# A helical minibinder against a DUF3795 protein

The target is a DUF3795 domain-containing protein from Thermodesulfobacteriota, and its sequence here may cover just one domain.

Target sequence: MDYLHLTAPCGLDCFNCAFYLVTQGDEQSLELIRSYHKLMGIPLEVMRCQGCRAHKGRPPMHALSFDRPGPCPAYACSRQKGLSFCYECDDFPCDHLHPYADRANKVPHNTKVFNLCLIKKMGLEKWAEQKAGKVRQTYFHKWWTLE

The site lies in the target's C-terminal portion, where helices and loops present aromatic and aliphatic side chains alongside several lysines. A 94-residue minibinder meets it mainly through its second and third helices and the loop between them.

Starting binder: MTEEEIKEKNEKRAKKMEKLYKEHKEDIKDLAKDKHIFKDYVENAKGMVKMSLELIKKYNYDDEDIEALFEQQDLYRKHMKRILRKNGVKVKDN

The two are predicted to dock like this:
């Protein structure tokens, strides 16, 4: 698997995203996007994604955003600076990564920043194989209670 | 590692995380005039530190996970200080 191509510059693991996995024939992901369509009215066609880098920062889901005419700011910035990952930037972390707004009060990590820290420490392939799925699972599930 | 060594290592990690919690509180004490702007950041920082303490105590996270949690918290603290200075608030450099 080409993990560099399937990992966003901001640290999101596209290779584990349901929108990517449905394009690969994953039935569990197909059930999930059908439930999103049923419950929230999201068109099925925008819940299919080839990865952030393949779409040059404009994944199909962006069609639902009326206030975002350009590509994802984190993607665009990484390309302008010639970076593979945002942890290579002197300003890391920055507001493009939403370090203070992402579910940090409910989970032990901001997924983007945390993944970038892991990739920097253990390398892309080891992170992708050993950590990325677990990080995503802890981010989307409440596995613990504080108080 | 033995169970004793794991417990001692995790106690050191918990003390370090408690120190970060106190430093986060100190860094935000002067946010009163811009409380709205930093409300989510303050709650997120406090929640992350408390959640990290619980995880260090209950779960046997490996060294990479723990190091990444500490680096992430340190990066958030630095980012918050940068935002505070940008808005004219005096903050410590440490």
């Amino acid at each position: 698997m080409d993990y560099l191509h399937l990992t966003a510059p901001c640290g999101l693991d596209c290779f584990n995203c349901a929108f990517y996995l449905v394009t690969q024939g994953d039935e569990q992901s197909l059930e999930l996007i059908r439930s999103y369509h049923k419950l929230m009215g999201i068109p099925l066609e925008v819940m299919r994604c080839q990865g952030c880098r393949a779409h040059k920062g404009r994944p199909p889901m962006h069609a639902l955003s009326f206030d975002r005419p350009g590509p994802c700011p984190a993607y665009a910035c990484s390309r302008q600076k010639g970076l593979s990952f945002c942890y290579e930037c002197d300003d890391f972390p920055c507001d493009h990564l939403h370090p203070y707004a992402d579910r940090a009060n409910k989970v032990p990590h901001n997924t983007k920043v945390f993944n970038l820290c892991l990739i920097k420490k253990m390398g892309l392939e080891k992170w992708a194989e050993q950590k990325a799925g677990k990080v995503r699972q802890t981010y989307f599930h409440k596995w613990w209670t504080l108080e | 590692m033995t169970e004793e060594e794991i417990k001692e290592k995790n106690e050191k990690r918990a003390k370090k995380m408690e120190k970060l919690y106190k430093e986060h509180k100190e860094d935000i004490k002067d946010l009163a005039k811009d409380k709205h702007i930093f409300k989510d950041y303050v709650e997120n920082a406090k929640g992350m530190v408390k959640m990290s303490l619980e995880l260090i105590k209950k779960y046997n996270y490996d060294d990479e996970d723990i190091e990444a949690l500490f680096e992430q918290q340190d990066l958030y603290r630095k980012h918050m200080k940068r935002i505070l200075r940008k808005n004219g608030v005096k903050v410590k450099d440490n």

All structures and outcomes here are computed, with each mutation's effect inferred from how a model rates the predicted interface. Each trial is made on, and compared with, the best design so far, called the parent.

## Helix 3 and the target's Phe92–Pro93 loop

Trial 1 is L75F, at a helix 3 leucine that rests against the target's Phe92 and Pro93. The variant comes out behind in the prediction and is dropped. The model cannot place it on the target with confidence, so its contacts are unknown. A rigid aromatic ring may be too bulky for a spot that leucine fits.

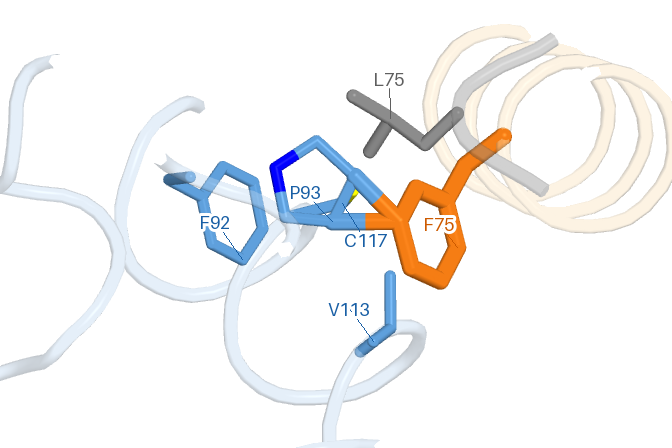
L75F beside the target's Phe92, Pro93, Val113 and Cys117, with the old side chain in gray, the new one in orange and target residues in blue. These views use one predicted model apiece and draw its polar contacts as dashes; the description keeps to bonds found in a majority of the models.

## The early turns of helix 2

Trial 2 combines Y41K and G47V. The binder's Tyr41 lies against the target's Tyr100, while Gly47 only grazes the target's Ala104, Asn105 and Leu146. The pair is predicted to strengthen binding and becomes the parent. The binder settles into a different position, with Lys41 forming a salt bridge to the target's Asp95 and Val47 meeting its Trp144 and Leu146. The charge pair and the added nonpolar surface could each help, but the trial cannot divide the credit.

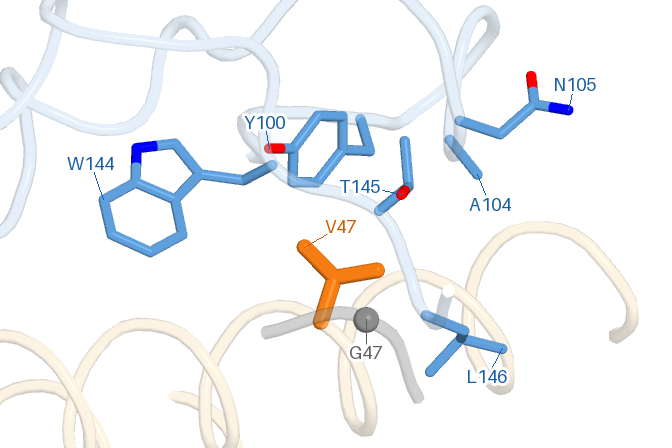
G47V among the target's Tyr100, Ala104, Asn105, Trp144, Thr145 and Leu146.

## The start of helix 3 and the loop before it

In trial 3, L69Y replaces a binder leucine that touches the target's Phe114. It is predicted to be severely damaging, and the leucine stays. No reliable bound arrangement emerges. Tyrosine is larger and carries a hydroxyl that needs a partner, so it probably suits this nonpolar spot poorly.

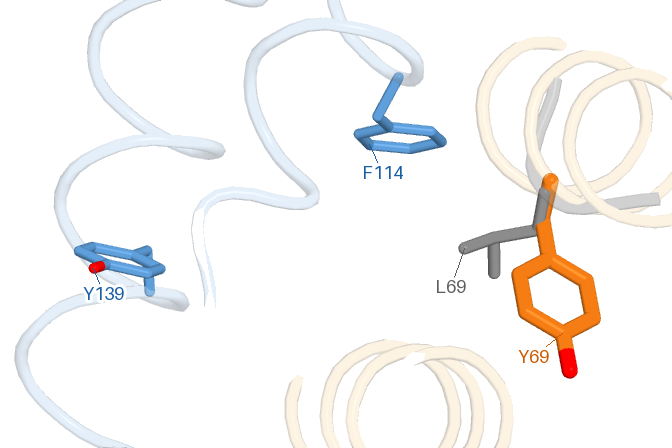
L69Y next to the target's Phe114 and Tyr139.

Trial 4 makes the conservative mutation D65E. The binder's Asp65 forms salt bridges with the target's Lys131 and Lys134 and also lies against the first of these. Glutamate comes out ahead in the prediction and is carried forward. It keeps both salt bridges and now lies against Lys134 too. The extra methylene plausibly lets it follow the lysines' aliphatic stems while still reaching their charged tips.

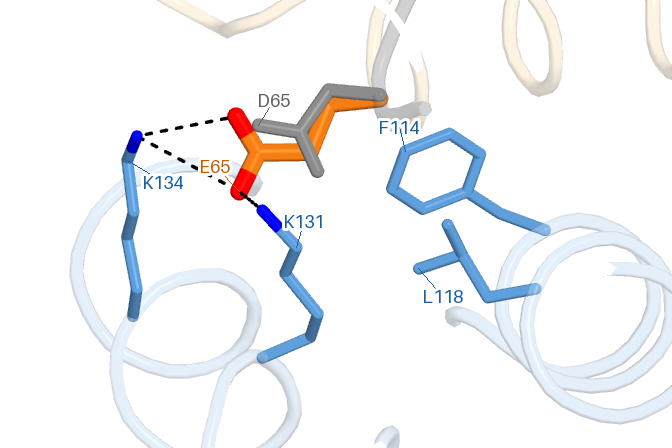
D65E with the target's Phe114, Leu118, Lys131 and Lys134.

Trial 5 pairs H24Y in helix 1, where the histidine has no lasting contact with the target, with N60L in the loop, where the asparagine just brushes the target's Lys134. This variant is predicted to bind better and takes over as parent. Tyr24 remains off the interface and Leu60 remains marginal. Elsewhere, the binder's Asn44 picks up the target's His98, and its Glu64 draws against the target's Lys131. The mutated residues' own contacts do not explain the gain, and neither can be singled out.

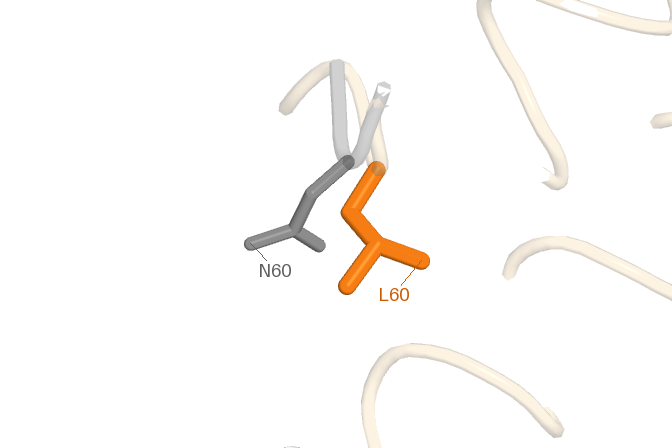
N60L, with no target residue near enough to be drawn.

## The middle of helices 2 and 3

Trial 6 introduces M51K and E64A. The binder's Met51 sits against the target's Tyr139 and Trp144, and Glu64 touches the target's Lys121, Met122 and Lys131, with a salt bridge to Lys131. The prediction puts this variant far behind, so it is discarded. The binder moves, Lys51 turns to the target's Val107 and Pro108, and Ala64 hardly reaches the target. Placing a charge by an aromatic surface and removing a salt bridge could both be costly.

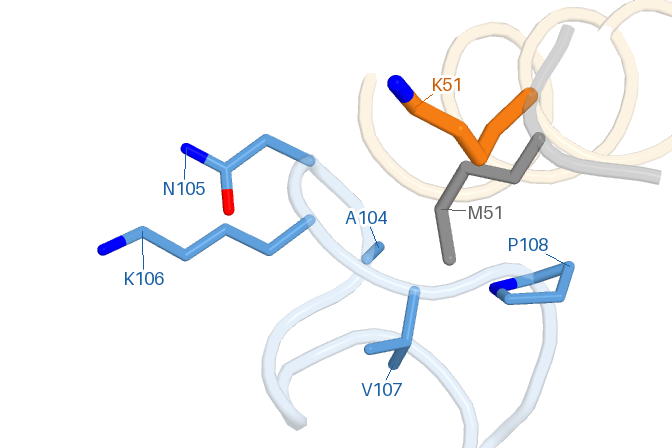
M51K with the target's Ala104, Asn105, Lys106, Val107 and Pro108, the parent overlaid on the variant's pose.

Trial 7 combines M51Q, at the same methionine, with Q72R. The binder's Gln72 touches the target's Val113 and Phe114 and hydrogen-bonds to the Phe114 backbone and to Tyr139. Binding is predicted to weaken, and neither mutation is kept. Gln51 trades the target's aromatic rings for Pro108. Arg72 still touches Val113 and Phe114, but bonds to the target's Asn110 backbone in place of the glutamine's partners. Both positions lose Tyr139, so either might be responsible.

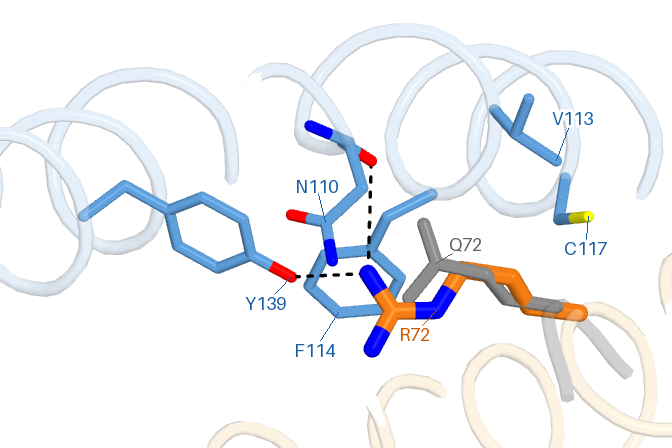
Q72R with the target's Asn110, Val113, Phe114, Cys117 and Tyr139.

Trial 8 tests M51Q alone, replacing only the methionine against the target's Tyr139 and Trp144. It is predicted to bind worse, and the parent stands. Here glutamine reaches both rings, although the binder's Val47 and Met48 lose the target's Pro108. Glutamine is close to methionine in length, which suggests that this position needs nonpolar character as well as reach.

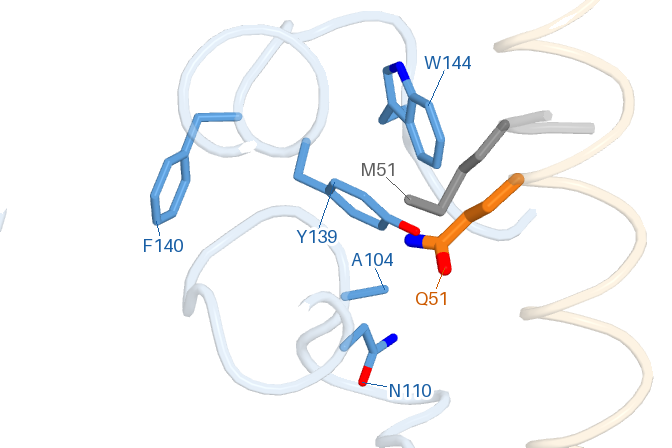
M51Q with the target's Ala104, Asn110, Tyr139, Phe140 and Trp144.

## Helix 1

Trial 9, D27E, lengthens a helix 1 aspartate that makes no consistent contact with the target. It is predicted to be tolerated, with essentially no change, and is not adopted. Glu27 also stays clear of the target. The same substitution helped at position 65, presumably because the longer side chain had partners there.

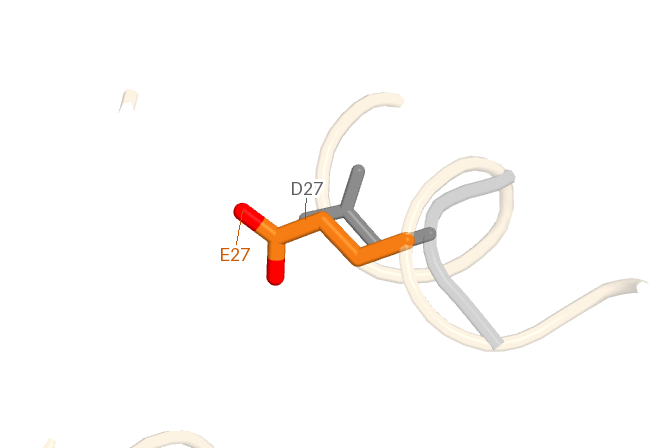
D27E, with no target residue within drawing range.

## Helix 2 and the surface around the target's Trp144

Trial 10 joins V47G to K86E. The binder's Val47 now contacts the target's Pro108, Trp144 and Leu146, whereas Lys86 in helix 3 lies off the interface. The variant falls behind in the prediction and is set aside. Gly47 only skims Leu146, and Glu86 finds no partner. Lost nonpolar contact is the likelier cause, perhaps along with glycine's low helix propensity, though the charge reversal may contribute.

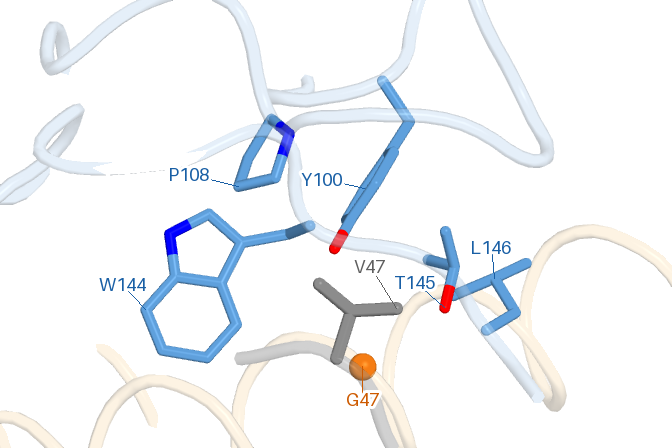
V47G with the target's Tyr100, Pro108, Trp144, Thr145 and Leu146.

In trial 11, D40I accompanies M51Q. The binder's Asp40 is only lightly in touch with the target's Tyr100, while Met51 meets the target's Tyr139 and Trp144. Predicted binding is much weaker, so the parent is retained. Neither new residue holds a contact with the target, and the binder's Glu54 loses its salt bridge to the target's Lys142. The drop exceeds that of M51Q alone, suggesting that Ile40 adds a cost in this setting, for reasons the contacts leave unclear.

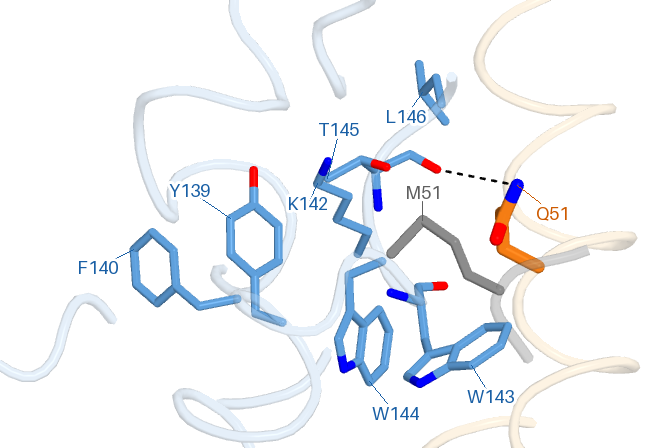
M51Q near the target's Tyr139, Phe140, Lys142, Trp144 and Leu146.

Trial 12 is M51S, which shortens the side chain lying against the target's Tyr139 and Trp144. It is predicted to bind far worse and is not kept. Ser51 touches only the target's Pro108, which the binder's Val47 and Met48 both lose, and the Glu54 salt bridge disappears again. Serine lacks both length and nonpolar surface, which may explain why it fares worse than glutamine alone.

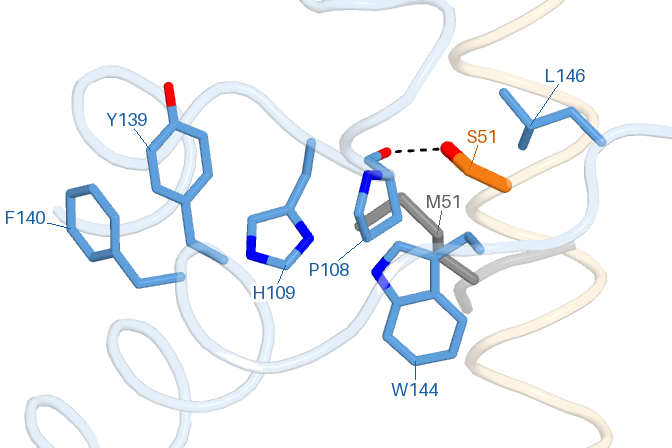
M51S with the target's Pro108, His109, Tyr139, Phe140, Trp144 and Leu146.

## The connecting loop, helix 3 and neighbouring helix 2

Trial 13 makes Y61D in the binder's loop. Tyr61 lies against the target's Phe114, Lys134 and Thr138 and hydrogen-bonds to Thr138. The mutation is predicted to be highly damaging, and tyrosine remains. Asp61 scarcely reaches Lys134, and the binder's Glu64 loses its salt bridge to the target's Lys131. A nearby lysine apparently does not make an acid a substitute for a ring that fills space and supplies a hydrogen bond.

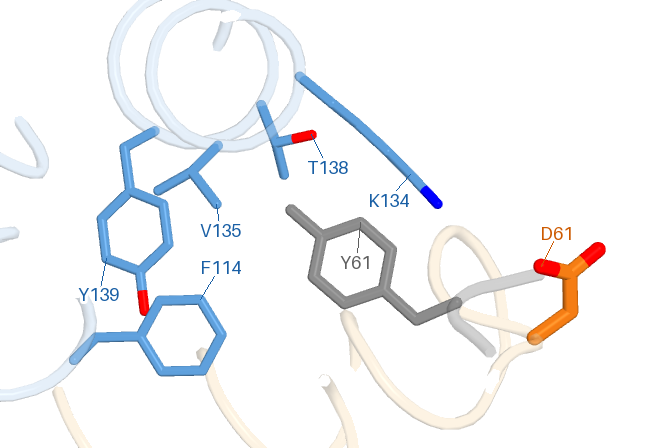
Y61D with the target's Phe114, Lys134, Val135, Thr138 and Tyr139.

Trial 14, E65Y, replaces the binder glutamate that bridges the target's Lys131 and Lys134. It comes out far behind in the prediction and is dropped. Tyr65 touches the target's Phe114, Lys134 and Val135, but the salt bridges are gone and the binder is displaced. Together with the preference for glutamate over aspartate, this suggests that the position needs a negative charge with enough reach.

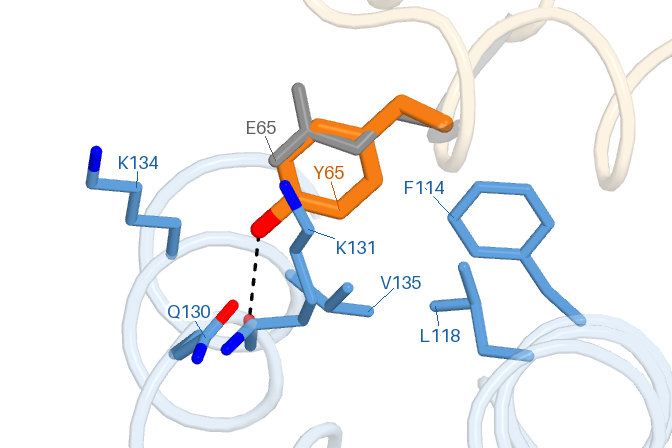
E65Y with the target's Phe114, Leu118, Gln130, Lys131, Lys134 and Val135.

Trial 15 combines V47G and Q72R. The binder's Val47 meets the target's Pro108, Trp144 and Leu146, and Gln72 hydrogen-bonds to the target's Tyr139 and Phe114 backbone. The pair is predicted to weaken binding, leaving the parent unchanged. Gly47 retains only glancing contact, while Arg72 bonds instead to the target's His109 and Asn110 backbone. These new bonds do not appear to offset what is lost, but neither mutation has been tested alone.

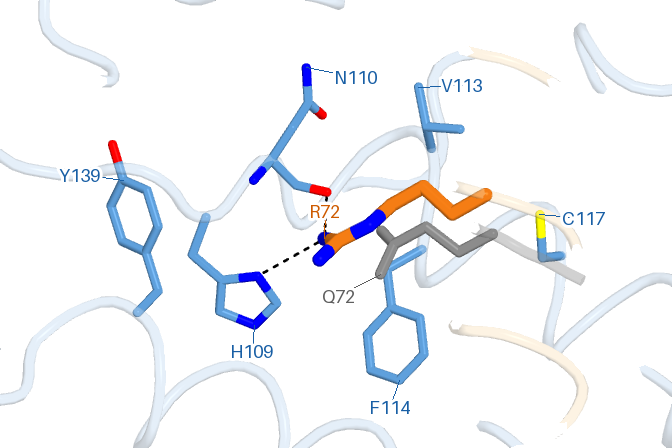
Q72R with the target's His109, Asn110, Val113, Phe114, Cys117 and Tyr139.

## What the target asks of a binder

The best design is the trial 5 variant, carrying H24Y, Y41K, G47V, N60L and D65E. It is predicted to bind far better than the starting design, with a confidently modelled interface.

Final binder: MTEEEIKEKNEKRAKKMEKLYKEYKEDIKDLAKDKHIFKDKVENAKVMVKMSLELIKKYLYDDEEIEALFEQQDLYRKHMKRILRKNGVKVKDN

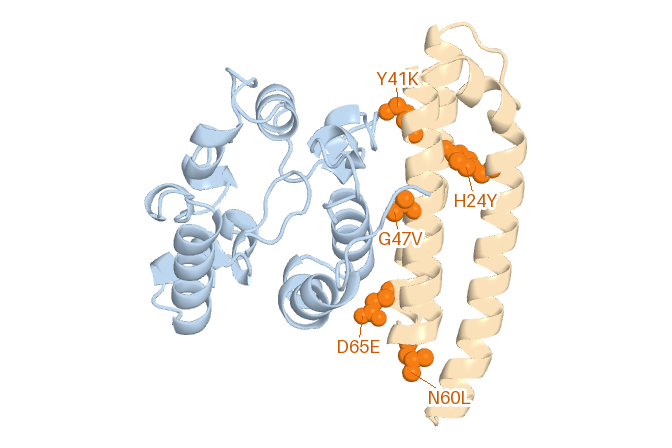
The final complex, with the target in pale blue, the binder in pale orange and side chains that differ from the start as orange spheres.

The predictions favor nonpolar coverage of the target's Pro108, Tyr139, Trp144 and Leu146 by helix 2. The clearest case is a long hydrophobic side chain at binder position 51, with less direct support for valine at 47. They also favor tyrosine at 61 against the target's Phe114 and Thr138, and leucine over an aromatic ring at 69 and 75.

Among polar residues, the best-supported choice is glutamate at 65, between the target's Lys131 and Lys134. The binder's Lys41, Glu64 and Gln72 are worth keeping, although they were changed only in pairs. Its Glu54, Tyr76, His79 and Arg82 make polar contacts in the model but remain untested.

The predictions argue against polar replacements for Met51, a short acid at 61, and aromatic rings at 65, 69 or 75. With less certainty, they also disfavor glycine at 47 and arginine at 72.